# Fitting a nanobody to a DUF2188 protein

The target is a DUF2188 domain-containing protein from Luteimonas. Its binding site combines a helix face, largely hydrophobic strands and nearby loops.

Target sequence: MVRELIEVEASGDGWLVRGEGAALSCATKLQAIEQAHTLASRRYVETGRPTAVRVPVVGGMAVIVGACG

Starting nanobody sequence: QVQLQESGGGLVQAGGSLRLSCAASGTTVSNNLNGWYRQAPGKEREFVATILPGGSTNYADSVKGRFTISRDNAKNTVYLQMNSLKPEDTAVYYCAVDPLSPVTRDLSGPYWGQGTQVTVSS

A model of the two together, with the target as the first chain:
């Protein structure tokens, strides 16, 4: 199963939400996760492709915290 | 020091129900991103469900409509209600918590419990 990934990353003093061709800066991790879910849902509705929100962890693989489709 | 203890797993017939519990200490579950994940033998750990501090939930499609994540802030406990269980739901279930550091370089990702076995027989 191939999912379009919406990634949350620490960036400077804040957080970055990255998707296909899009980036959004957020002040907090929670805001970034919330925006990432919104983007993942919107992309799923628009494209029909399954999506997921992924949050990186130190020393391990990134963790999926939400999915559409 | 964050500690998570899962319970409520066991053997159940297909179509049955189980409720998993994740008791937390060293963190307040209402302020966290809380989640459930599962891992069947020989497979990667997969996302099952999450709940955000504001109460918003997200589910894997394979469990949507059958599983419900919730929390009880007074008991500092997160739950996974699993209904209409199927043999493919057989796995070790792990709870996870991410304390959601505000603006920080702390990337100590989610904390994990040790897991509880769920076995669904046909």
């Amino acid at each position: 199963m191939v999912r379009e990934l919406i990634e949350v990353e620490a960036s400077g003093d804040g957080w970055l939400v990255r998707g296909e061709g899009a980036a959004l800066s957020c002040a907090t991790k929670l805001q970034a996760i919330e925006q990432a879910h919104t983007l993942a849902s919107r992309r799923y509705v628009e494209t029909g492709r399954p999506t997921a929100v992924r949050v990186p962890v130190v020393g391990g693989m990134a963790v999926i915290v939400g999915a559409c489709g | 020091q964050v500690q998570l203890q899962e319970s409520g797993g066991g053997l159940v017939q297909a179509g049955g129900s189980l409720r998993l519990s994740c008791a937390a200490s060293g963190t307040t579950v209402s302020n966290n991103l809380n989640g459930w994940y599962r891992q069947a033998p020989g497979k990667e750990r997969e996302f099952v469900a999450t709940i955000l501090p504001g109460g918003s939930t997200n589910y894997a499609d394979s469990v949507k409509g059958r599983f419900t994540i919730s929390r009880d802030n007074a008991k500092n406990t997160v739950y996974l209600q699993m209904n209409s269980l199927k043999p493919e739901d057989t796995a070790v279930y792990y709870c996870a918590v991410d304390p959601l550091s505000p603006v920080t370089r702390d990337l100590s990702g989610p904390y994990w419990g040790q897991g509880t076995q769920v076995t669904v027989s046909s």

Numbering is sequential along each chain and follows no antibody scheme. The target's helix presents K29, L30, I33 and H37, its strands include V55 to V57 and V63 to A67, and a loop carries G12 to G14. All structures here are computer models, and the effects on binding are predicted from them, not measured.

## CDR3 and CDR2 across the helix and strands

The first variant is G109Y, at a CDR3 glycine that only grazes target V57 and V58. Introduced into the starting design, it produces no net change in predicted binding and is not kept. The tyrosine lies against target V63 and V65, but the binder shifts and its P110 leaves target V57, so gains and losses may cancel.

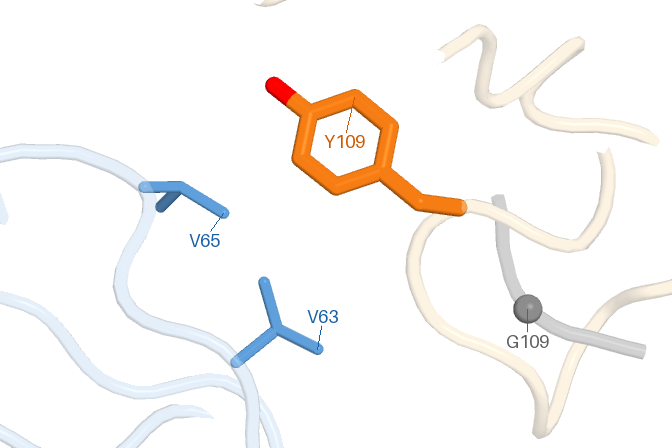
G109Y near target V63 and V65, with the old binder laid onto the new pose, the old residue gray, the new one orange and the target's residues blue. Each close-up shows one of several predicted models, with close polar atoms joined by dashes; some don't hold up in repeat predictions, and the text doesn't count them.

L100I+P102Y+L107V changes CDR3, where L100 rests on target K29 and L30, P102 has no stable contact, and L107 holds target V58 through packing and a backbone hydrogen bond. Engineered into the starting design, the set loosens modelled binding. I100 adds target I33 and Y102 finds no partner, while V107 loses its hold on target V58. That loss is a plausible cause, though the replacements are not separated.

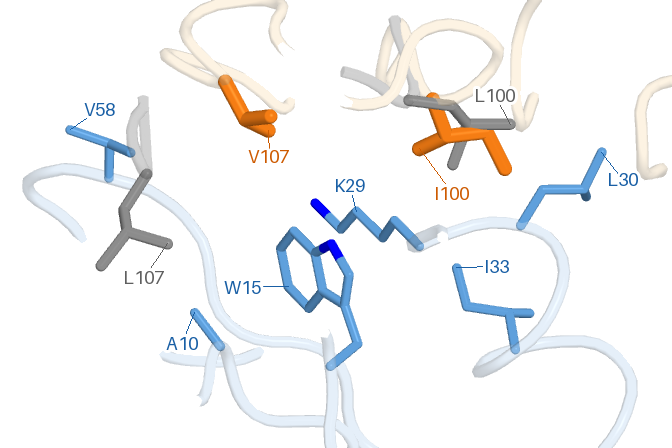
L100I and L107V with target W15, K29, L30, I33 and V58.

N58Y+L100Y+R105Q replaces an asparagine against target G66, the leucine on target K29 and L30, and an arginine bonded to the backbone of target G12. My read of the prediction: probably a large loss in affinity. The variant has no reliable placement on the target, so contacts cannot say which replacement is responsible.

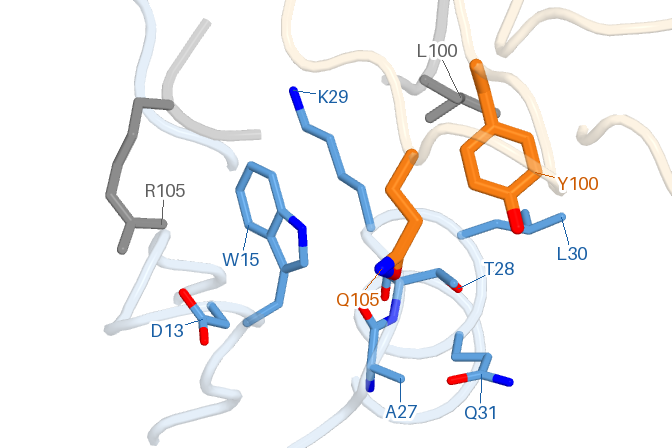
R105Q and L100Y laid onto the earlier design's pose, near target D13, W15, K29 and L30.

P110L replaces a CDR3 proline resting on target V57. Introduced into the binder, it improves predicted affinity and becomes the best design so far. Leucine keeps that contact, reaches target V63 and forms a backbone hydrogen bond with target P56. Proline has no amide hydrogen and restricts the backbone, so its removal may help CDR3 pair with the strand while leucine covers more hydrophobic surface.

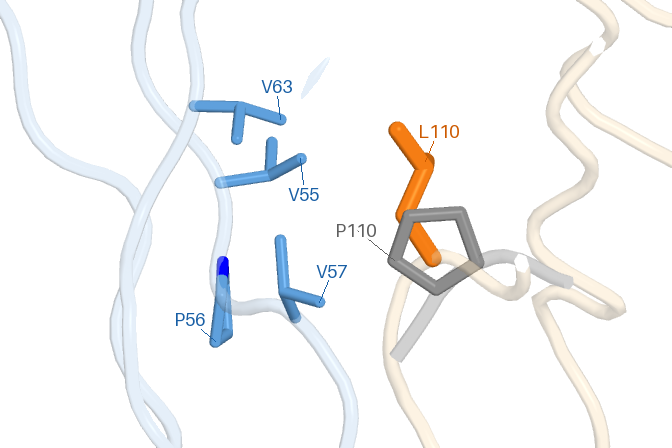
P110L with target V55, P56, V57 and V63.

Y59L alters a CDR2 tyrosine that just brushes target A67. Added to the P110L design, it produces no net change in computed binding and is set aside. Leucine makes no lasting contact, suggesting that the ring contributes little.

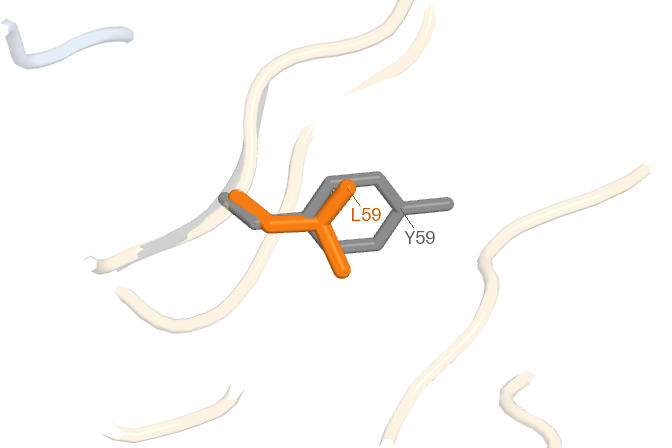
Y59L, with no target residue close enough to be drawn.

In G54S+D98L+V103R, the glycine and valine have no steady partners, while binder D98 packs against target K29 and forms a salt bridge with it. Engineered into the P110L design, the trio tightens predicted binding and is carried forward as the best design so far.

S54 and R103 remain without steady contacts, and L98 settles on target V55. Binder L107 gains target P56 and binder S108 pairs with the backbone of target V58, although binder R105 loses some hydrogen bonds. A nonpolar residue may suit this valine-rich patch better than a charge, but none of the replacements can be credited alone.

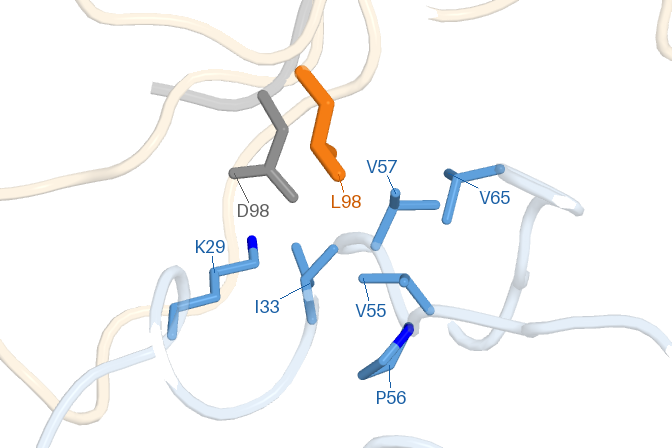
D98L among target K29, I33, V55, P56, V57 and V65.

Y59W+R105K+S108Y changes the tyrosine near target A67, the arginine on target G12 and D13, and a serine hydrogen-bonded to target K29 and the V58 backbone. My read: probably no real difference in predicted affinity, so the set is not kept. W59 stays peripheral and K105 lets go of the loop, while Y108 keeps the backbone bond and covers target P56 to V58. The new packing may offset the lost contacts.

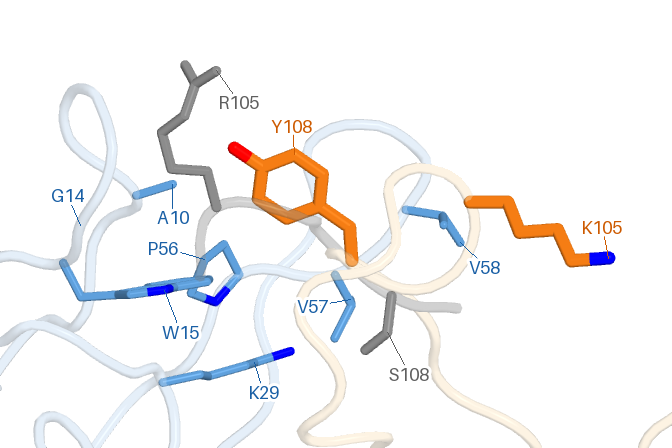
S108Y and R105K with target G14, W15, K29, P56, V57 and V58.

## The helix face

L100W enlarges the binder leucine lying on target K29 and L30. Introduced into the best design so far, it compromises predicted affinity. Tryptophan also reaches target I33, but binder L33, P53 and L98 lose their respective contacts with target I33, L30 and V55. Although binder L52 and S54 gain helix contacts, the bulky ring seems to disturb a better arrangement.

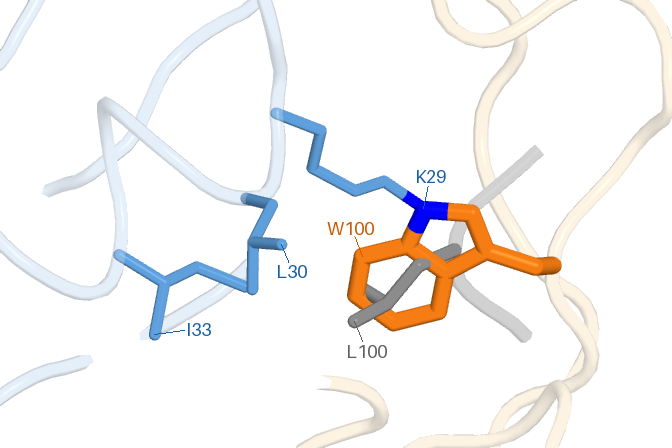
L100W with target K29, L30 and I33.

P53E replaces the CDR2 proline against target L30. In the best design so far, it produces a large loss in predicted binding. Glutamate still touches that leucine, and binder L52 and S54 gain contacts, so the contacts alone do not explain the loss. Possible costs are a more flexible CDR2 and a negative charge on a hydrophobic surface near target E34.

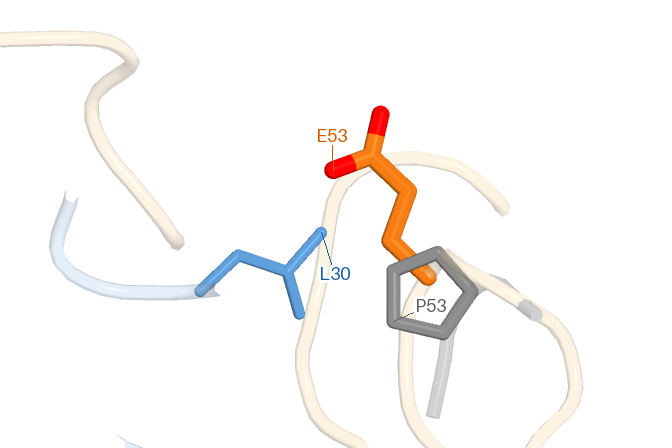
P53E beside target L30.

N58Y now comes alone, replacing an asparagine that lies against target H37 and G66 and bonds to the A67 backbone. Engineered into the best design so far, it preserves modelled binding and is not adopted. Tyrosine retains only target H37, while new helix contacts from binder L52 and S54 may compensate.

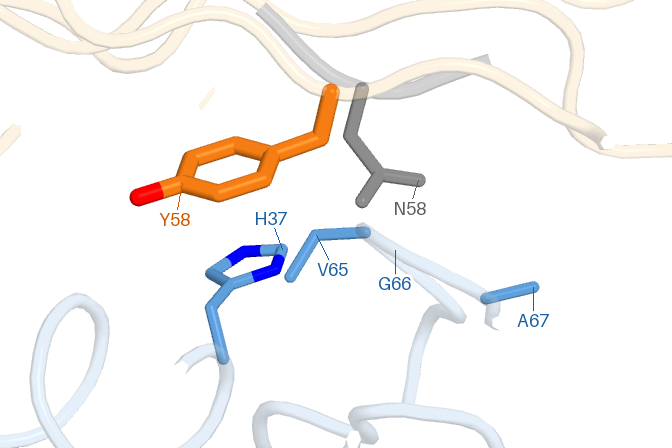
N58Y with target H37, V65, G66 and A67.

## Around the target's G12 loop and W15

R105K shortens the binder arginine that rests on target G12 and D13 and bonds to the G12 backbone. I read the prediction as probably no real difference, and arginine stays. Lysine only skims the loop, which suggests that this hydrogen bond is worth little.

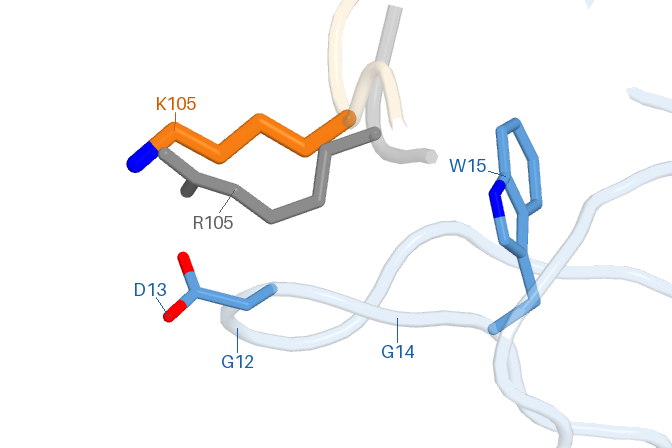
R105K with target G12, D13, G14 and W15.

D106S removes a CDR3 charge in glancing contact with target W15. Introduced into the binder, it conserves predicted affinity and is not retained. Serine is just as marginal, so the charge appears unimportant here.

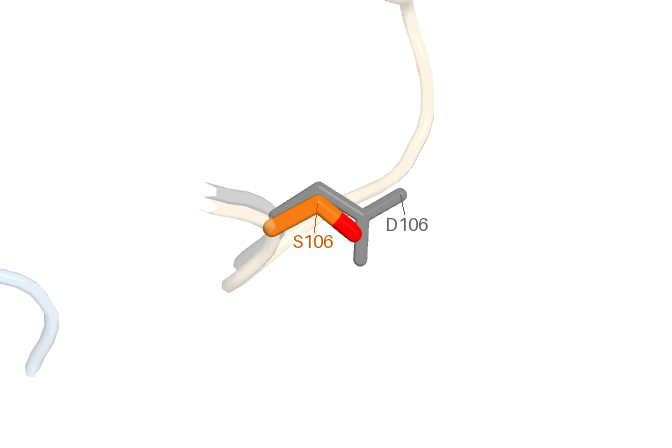
D106S, with no target residue near enough to show.

L33G+Y59D+R105P replaces a CDR1 leucine spanning target I33 and V65, the tyrosine near target A67, and the arginine on the target's G12 loop. In the best design so far, the set produces a large loss in computed binding. Glycine loses the leucine's contacts, D59 stays peripheral and P105 touches target A10. Binder N58, L98 and L107 also lose packing. Removing a hydrophobic bridge between helix and strand is a likely cost, but the proline or the new charge could contribute.

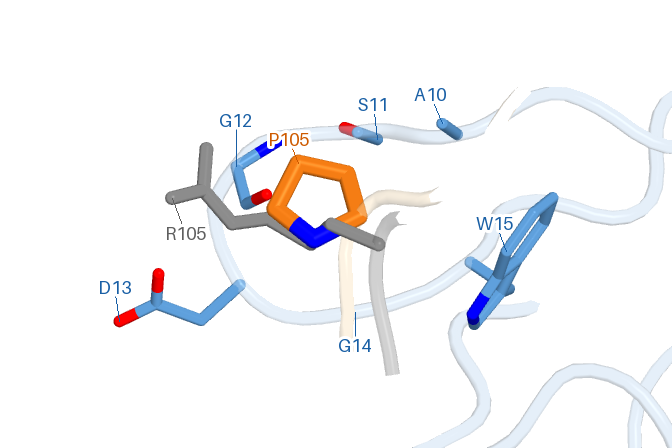
R105P with the target stretch from A10 to W15.

L107F puts a ring in place of the binder leucine against target W15, P56 and V58. Engineered into the best design so far, it loosens predicted binding. Phenylalanine reaches further, adding target V8, K29, I33 and V55, and its backbone bonds to target V58. Binder S108, however, loses its hydrogen bonds to target K29 and V58. The wider packing may not repay this rearrangement of CDR3.

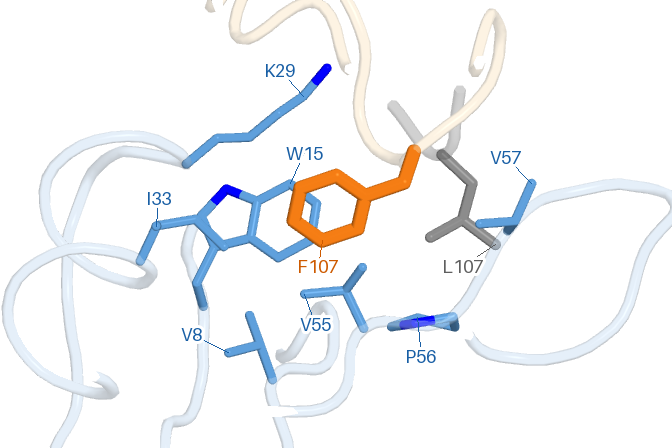
L107F among target V8, W15, K29, I33, V55 and P56.

## The strands and their margins

Y59R places a positive charge where the binder's tyrosine grazes target A67. My read of the model: probably no real change in affinity, so tyrosine stays. Arginine makes the same faint contact, consistent with a position at the rim of the interface.

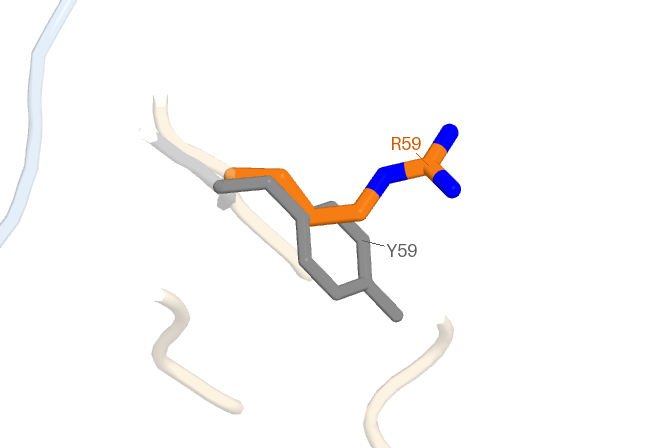
Y59R, with no target residue within drawing range.

L98Y enlarges the binder leucine on target V55. Introduced into the best design so far, it conserves expected affinity and is not carried forward. Tyrosine touches target K29, I33, V55 and P56 and bonds to the P56 backbone. There seems to be room for a ring, though the added contacts bring no clear gain.

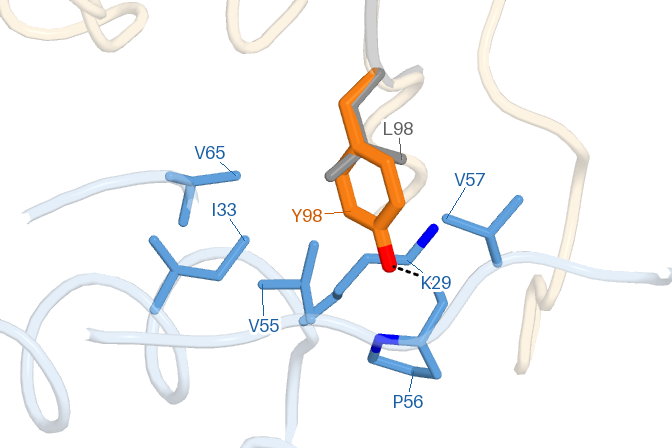
L98Y with target K29, I33, V55, P56, V57 and V65.

D106V makes the binder position near target W15 hydrophobic. It produces no net change in predicted binding, and aspartate remains. Valine still only brushes the tryptophan, probably too lightly to benefit, and binder N58 loses its contact with target H37 at no evident cost.

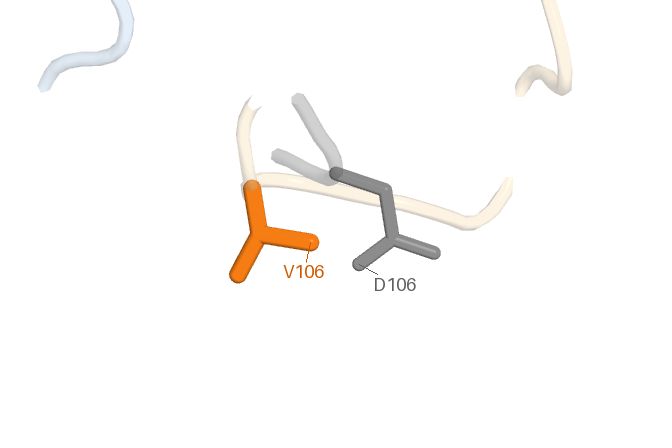
D106V, with no target residue close enough to appear.

T50Y replaces a small CDR2 residue that sits on target V65 and hydrogen-bonds to its backbone. Engineered into the best design so far, it greatly loosens modelled binding. Tyrosine covers target V65 and G66 and bonds to target H37, but the bond to the strand is gone. Threonine's short reach probably places its hydroxyl where tyrosine's cannot go.

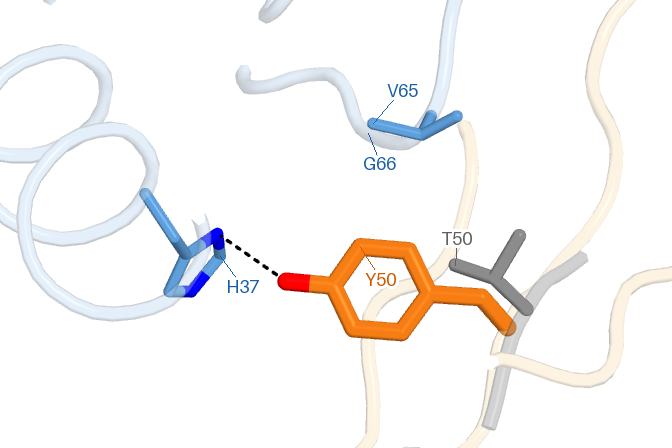
T50Y with target H37, V65 and G66.

## The whole interface

The best design overall carries G54S+D98L+V103R+P110L. It is predicted to bind far better than the start, with a confidently modelled interface.

Final sequence: QVQLQESGGGLVQAGGSLRLSCAASGTTVSNNLNGWYRQAPGKEREFVATILPSGSTNYADSVKGRFTISRDNAKNTVYLQMNSLKPEDTAVYYCAVLPLSPRTRDLSGLYWGQGTQVTVSS

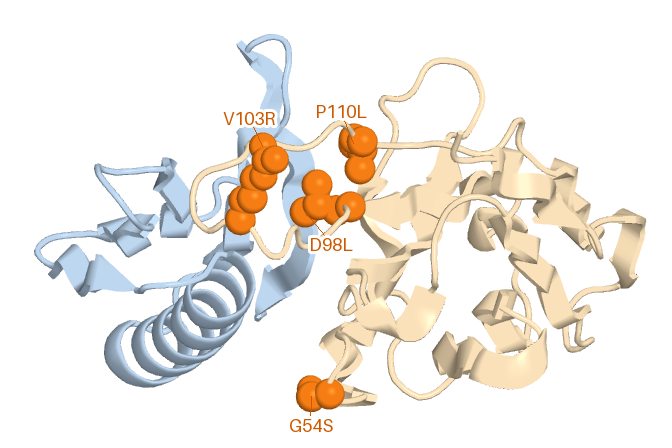
The final complex, with the target pale blue, the binder pale orange and the side chains that differ from the start as orange spheres.

The predictions favor a binder that covers the target's hydrophobic strands and hydrogen-bonds to their backbone. In CDR3, this means leucine at 110, leucine or tyrosine at 98, and a backbone at 108 paired with target V58. Binder T50 supplies a short polar side chain to the target's V63 to A67 strand, alongside the framework aromatics Y37 and F47, which are never varied. Moderately sized nonpolar residues complete the fit: binder P53 and L100 on the helix, L107 by target W15, and probably L33 between helix and strand.

The predictions argue against aromatic bulk at binder positions 50, 100 and 107, and against glutamate at 53. Binder positions 58, 59, 105 and 106 tolerate the single replacements tried but gain nothing from them. On this target, the models favor side chains that fit without disturbing their neighbors over those that simply touch more residues.